# Designing a minibinder for a RapZ C-terminal domain-containing protein

The target is a RapZ C-terminal domain-containing protein from Actinomycetes.

Target sequence: MSRLIEVSSFGFGHDPAPAAHDVRDLRPFRDPHLSPEFRHMTAKDLKVRRTVMATPGVVNLVVSVLASVDAYLDAEYEGPVRIAVGCTGGRHRAPTVAIALHAVMSGFVDTARDMHPSLGALGVSYLGRGLSVSLSHRDIDKPVIQR

Starting binder sequence: LRHRFFRYHRRFARRILRRILADAGVSDESADEFYRKFIRSASEVLRRAADGSVDVDEEFEKLLRRYRRFLRGLSEEAIEALRLLFRVSATAAA

Backbone model:
């Protein structure tokens, strides 16, 4: 029986964090929205995903979350493991990290590699694990939050 | 609470490292030997980083040079995944 991992992204500026076992706040990491060229793009664009993944500390956070998932999988609880990642608007940083987590744990090696070189080999390491991973983006299509 | 997370991190790191090395044709015995040196080096980096006397990336490069023949089957991308894993292991607070 495969274990279910539910990965979601959200924006703290829209609604409170969803219920999850591990909630990560990405607001401390550099916001691509501050660059004019990315203002009207989202993590649906590979350029945004690559920029976010190149931000100092972000790939380390991805690895930290992967390790926490293993901890929850070893726990007595046998239901879905729920991971939520948030940033201010839920359009750039949070959906990117959610996509990276989903790609790695699903063994979608090409998707992971396209975002960051280190994620390709990590994705290969998940082949055969039998994890079932879902991905949702609560706020990715919502309007840009004005200051 | 740090001790619990550190223990799970080491188990996670061992699992990932073994799978990367197995994919490159490294035997389980050799992978375990490399893991022990890998985690010992990362732990030493962590201990020395408190006094600012160590370059994490240089210590990883030393490990690669020492085990060059053993690791020659790894792709550049696999080596970068090991580098990332080493950096994370060397910070303890990942």
């Amino acid at each position: 029986m495969s274990r279910l991992i539910e990965v979601s992204s959200f924006g703290f500026g829209h609604d409170p964090a969803p219920a999850a076992h591990d909630v990560r706040d990405l607001r401390p990491f550099r916001d691509p929205h501050l660059s004019p060229e990315f203002r009207h793009m989202t993590a649906k664009d590979l350029k945004v995903r690559r920029t976010v993944m190149a931000t100092p500390g972000v790939v380390n956070l991805v690895v930290s979350v992967l390790a926490s998932v293993d901890a929850y999988l070893d726990a007595e609880y046998e239901g879905p493991v729920r991971i939520a990642v948030g940033c201010t608007g839920g359009r750039h940083r949070a959906p990117t990290v959610a996509i990276a987590l989903h790609a790695v744990m699903s063994g979608f090696v090409d998707t992971a590699r396209d975002m960051h070189p280190s994620l390709g080999a990590l994705g290969v390491s998940y082949l055969g694990r039998g994890l079932s991973v879902s991905l949702s983006h609560r706020d990715i299509d919502k309007p840009v939050i004005q200051r | 609470l740090r001790h619990r997370f550190f223990r799970y991190h080491r188990r996670f790191a061992r699992r990932i490292l073994r799978r990367i090395l197995a994919d490159a044709g490294v035997s389980d015995e050799s992978a375990d030997e490399f893991y022990r040196k890998f985690i010992r080096s990362a732990s030493e980096v962590l201990r020395r980083a408190a006094d600012g006397s160590v370059d994490v990336d240089e210590e990883f490069e030393k490990l690669l040079r020492r085990y060059r023949r053993f690791l020659r089957g790894l792709s550049e991308e696999a080596i970068e995944a090991l580098r990332l894993l080493f950096r994370v292991s060397a910070t303890a607070a990942a």

All structures and outcomes here are computed predictions, and none has been confirmed by experiment.

## Trial 1

Q: What does Arg48→Glu do in the binder's helix 2?

A: It ranks about the same, and the starting design remains the baseline. Neither side chain makes steady contact with the target, which may be why reversing the charge matters so little.

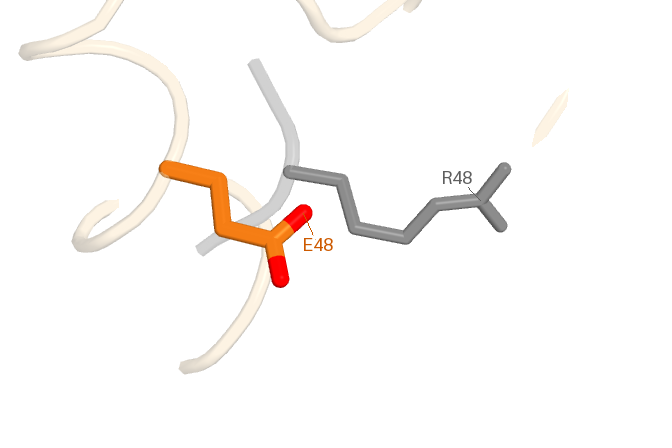
Arg48→Glu, with the old side chain gray and the new one orange; target residues, blue in these close-ups, are too distant to appear. These views use one predicted model apiece and draw its polar contacts as dashes; the discussion ignores those that don't recur across predictions.

## Trial 2

Q: How does Arg4→Gln/Ile20→Leu, in helix 1, fare?

A: Predicted binding is essentially unchanged, so neither edit is kept. Leu20 rests against target Ala121, which Ile20 only grazes, but the closer contact brings no net gain. Position 4 has no lasting target contact either way.

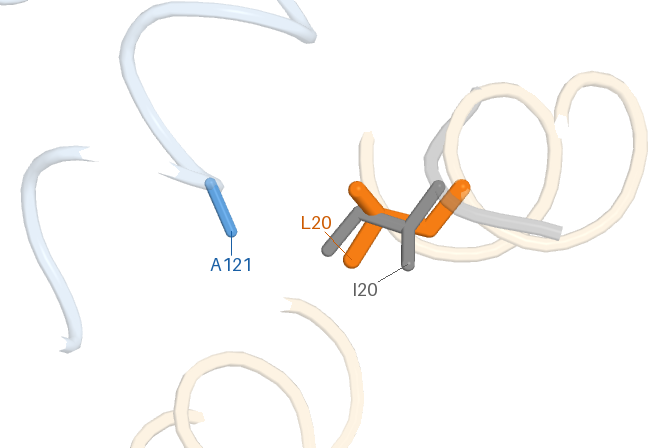
Ile20→Leu beside target Ala121.

## Trial 3

Q: What follows from Arg15→Phe/Ile16→Trp in helix 1?

A: The result is a far poorer predicted binder and is discarded. In the baseline, Arg15 forms a salt bridge with target Asp70 and a hydrogen bond with target Tyr126, while Ile16 lies against target Ser125. The variant cannot be placed reliably, so its contacts are unknown. Lost polar bonds or excess bulk could be responsible.

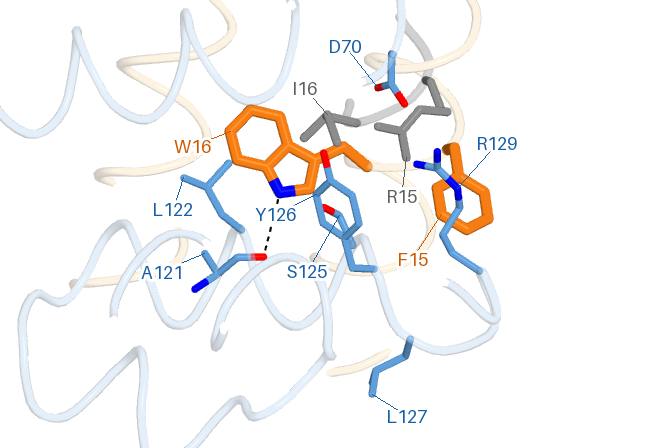
Arg15→Phe/Ile16→Trp among target residues including Asp70, Ser125, Tyr126 and Arg129.

## Trial 4

Q: What is the effect of Arg19→Ala/Glu44→Asp, in helices 1 and 2?

A: The calculation favors the pair, which enters the baseline. Ala19 lies against target Ser125, as Arg19 does, and position 44 has no steady contact. Binder Asp23 now reaches target Val124, while binder Glu80 and Leu84 lose their contacts with target Ser118. Removing a long, positive side chain may let helix 1 settle, but neither edit is tested alone.

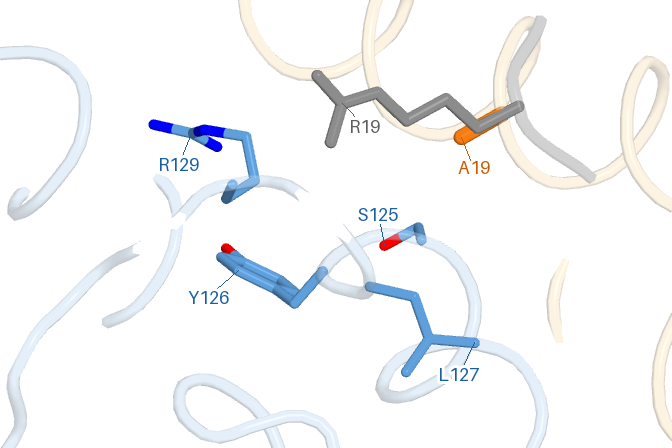
Arg19→Ala near target Ser125, Tyr126, Leu127 and Arg129.

## Trial 5

Q: How does Ile16→Val in helix 1 compare?

A: It is expected to enhance affinity and is carried forward. Ile16 touches target Ser125 and Tyr126, whereas Val16 touches only Ser125. Binder Arg15 gains a hydrogen bond to the backbone of that serine, suggesting that the smaller side chain makes room for its neighbor to approach.

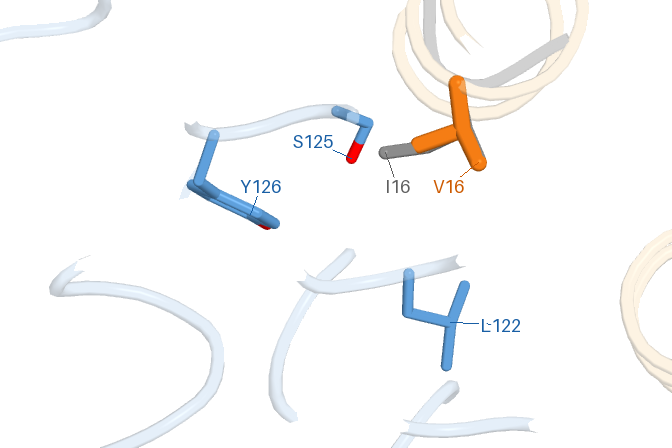
Ile16→Val near target Leu122, Ser125 and Tyr126.

## Trial 6

Q: What happens with Glu77→Asp/Phe86→Tyr in helix 4?

A: This design ranks worse and is dropped. Asp77 retains the salt bridge to target Arg113 but loses the glutamate's contact with target Pro117 and its hydrogen bond to the backbone of target Ala121. Binder Ala81 gains contact with Ala121, and binder Leu84 leaves target Asn60. Position 86 has no steady contact, so the shorter acid is the likelier cause, though it is not isolated here.

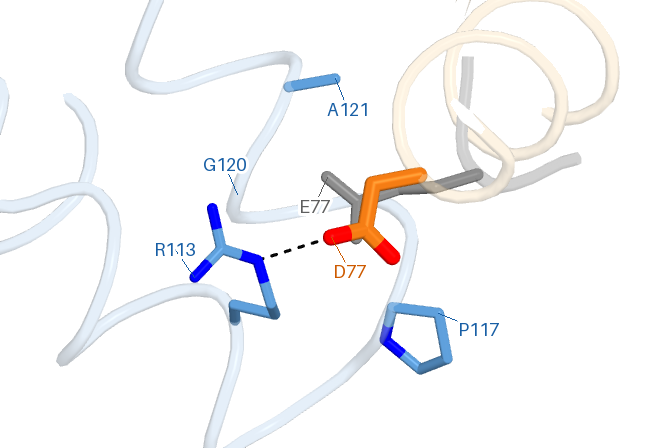
Glu77→Asp with target Arg113, Pro117, Gly120 and Ala121.

## Trial 7

Q: And Tyr35→Phe/Glu77→Asp, in helices 2 and 4?

A: The calculation disfavors this pair, so the baseline stands. Position 35 does not engage the target before or after. Asp77 keeps only the salt bridge to target Arg113, and binder Val88 loses target Asn60. The edit shared with the previous trial again looks the more likely cause.

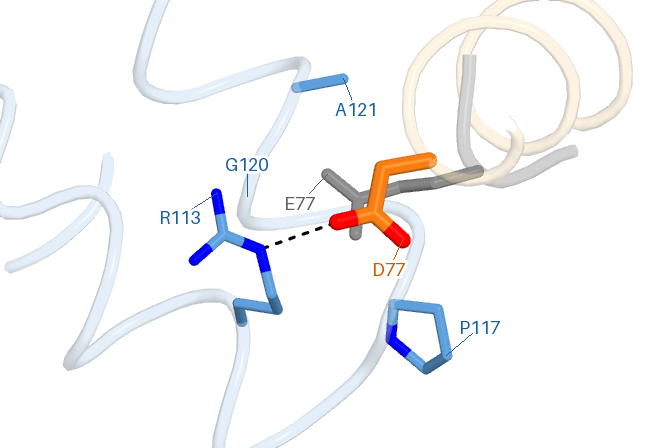
Glu77→Asp facing target Arg113, Pro117, Gly120 and Ala121.

## Trial 8

Q: What does Thr91→Lys do near the end of helix 4?

A: It gives a better predicted binder, which becomes the baseline. Neither threonine nor lysine touches the target steadily, so the contacts do not explain the gain. Lysine generally suits a helix better than threonine, which might contribute.

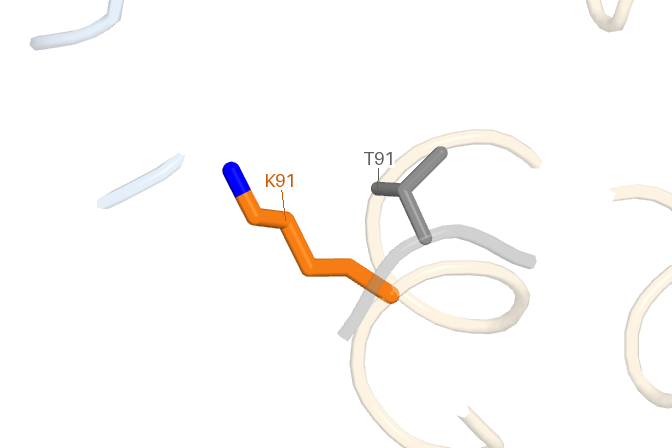
Thr91→Lys, with no target residue near enough to draw.

## Trial 9

Q: How does Asp23→Val in helix 1 fare?

A: It is expected to reduce affinity and is not kept. Asp23 sits against target Val124, but Val23 hardly reaches it. A hydrophobic pairing might seem attractive, yet valine's branched shape apparently fits this spot less well.

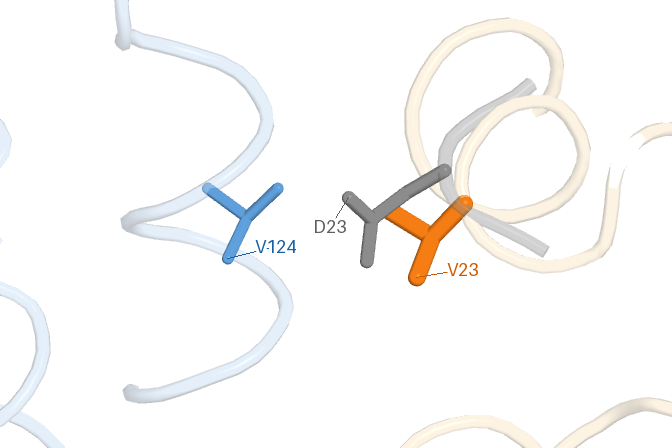
Asp23→Val beside target Val124.

## Trial 10

Q: What comes of Ala81→Leu in helix 4?

A: It is predicted to destabilize the complex greatly, so alanine stays. Ala81 rests on target Ser118, whereas Leu81 meets target Ala121 and Leu122. Binder Phe12 loses target Asp70, and binder Leu84 and Val88 both lose target Asn60. Losses on both helices suggest that the larger side chain props the binder away.

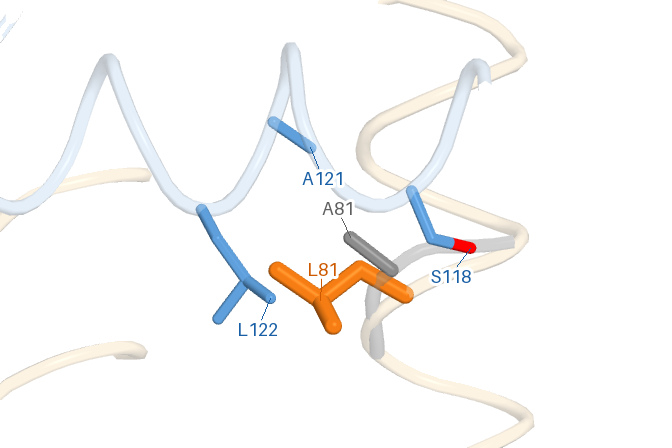
Ala81→Leu near target Ser118, Ala121 and Leu122.

## Trial 11

Q: What does Glu77→Asp do by itself?

A: It ranks far worse, and glutamate is retained. The salt bridge to target Arg113 survives, but packing against target Arg113, Pro117 and Gly120 disappears, along with the hydrogen bond to the target's Ala121 backbone. Binder Glu80 regains a backbone hydrogen bond with target Ser118, which does not compensate. Aspartate has the same charge but is one carbon shorter, so reach appears to matter.

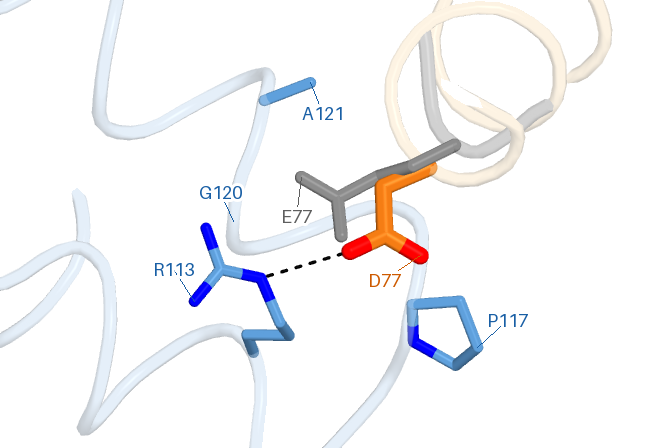
Glu77→Asp alongside target Arg113, Pro117, Gly120 and Ala121.

## Trial 12

Q: How does Tyr8→Ile in helix 1 compare?

A: This is a poorer predicted binder, and Tyr8 stays. Both side chains lie against target Ala71, so no lost contact accounts for the decline. The broad aromatic ring may simply cover this surface better.

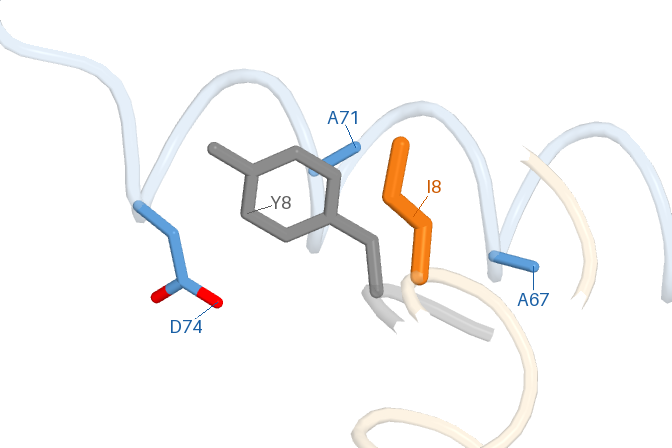
Tyr8→Ile near target Ala67, Ala71 and Asp74.

## Trial 13

Q: What is the effect of Ile20→Leu alone?

A: It is disfavored by the calculation and set aside. Ile20 by now sits against target Ala121, and Leu20 does too, but binder Glu77 loses its hydrogen bond to that residue's backbone. Leucine may disturb this shared site. The neutral result in trial 2 involves a second edit and an earlier baseline, so the cost may depend on context.

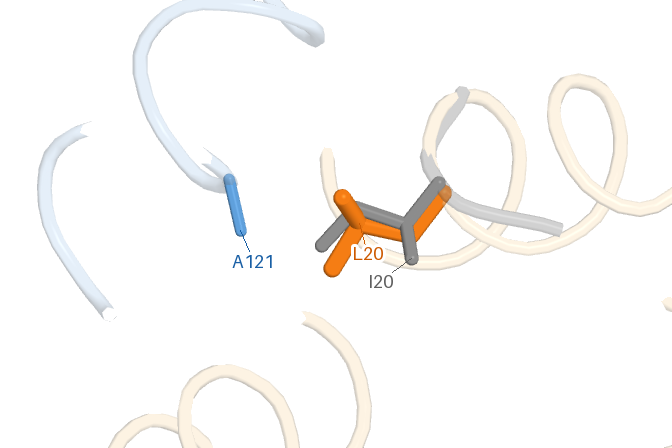
Ile20→Leu next to target Ala121.

## Trial 14

Q: What happens with Ala78→Ser in helix 4?

A: The ranking hardly moves, and the baseline is unchanged. Either residue merely brushes target Ala121, and binder Glu77 loses contact with target Gly120 at no evident cost. This peripheral position seems to tolerate a small polar group.

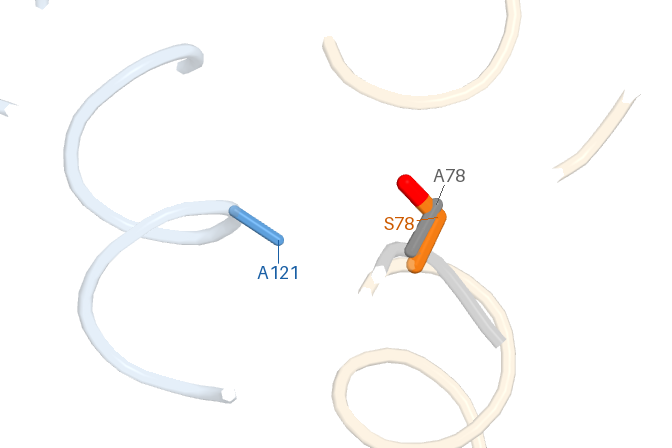
Ala78→Ser beside target Ala121.

## Trial 15

Q: What does Arg15→Tyr do in helix 1?

A: A large reduction in affinity is expected, so Arg15 stays. Tyr15 keeps the hydrogen bond to the target's Ser125 backbone but loses the salt bridge to target Asp70 and the contacts with target Tyr126. Binder Val16 and Ala81 also part from target Ser125 and Ser118, respectively. Arginine's polar bonds seem to outweigh any repulsion from nearby target Arg129, consistent with trial 3, where phenylalanine occupies this position.

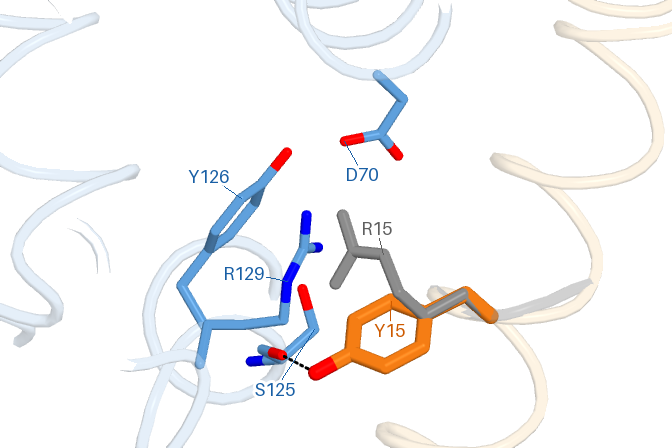
Arg15→Tyr with target Asp70, Ser125, Tyr126 and Arg129.

## The final design

The best design is the baseline from trial 8, carrying Ile16→Val/Arg19→Ala/Glu44→Asp/Thr91→Lys. It ranks far better than the start, and its interface is predicted with confidence.

Final binder sequence: LRHRFFRYHRRFARRVLRAILADAGVSDESADEFYRKFIRSASDVLRRAADGSVDVDEEFEKLLRRYRRFLRGLSEEAIEALRLLFRVSAKAAA

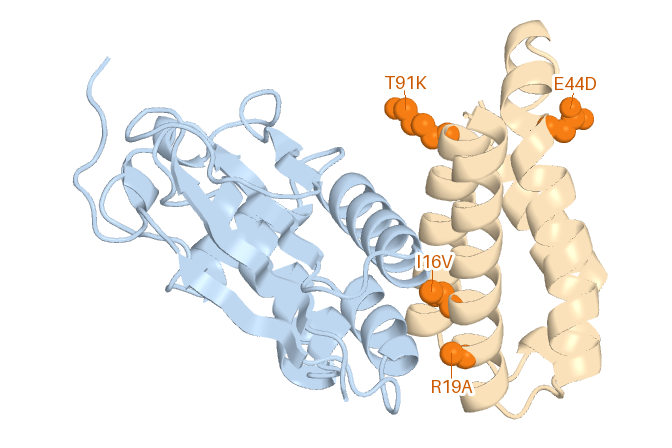
The final complex, with the target pale blue, the binder pale orange and side chains that differ from the start as orange spheres.

## What this target wants from a binder

The predictions favor an interface carried by binder helices 1 and 4, with a long charged side chain anchoring each. Arg15 links target Asp70, Ser125 and Tyr126, while Glu77 spans target Arg113 and the Ala121 backbone.

Around them, small side chains are favored: valine at 16, alanine at 81 and possibly alanine at 19. Tyr8 is preferred against target Ala71, Asp23 against Val124 and, in the final setting, Ile20 against Ala121. Lys91 helps without a clear contact.

Binder Phe12, Leu84 and Val88 provide hydrophobic packing around target Val63, and binder Arg11 pairs with target Asp74, though no trial varies these positions.

The calculations argue most strongly against an aromatic residue at 15, a shorter acid at 77 and extra bulk at 81.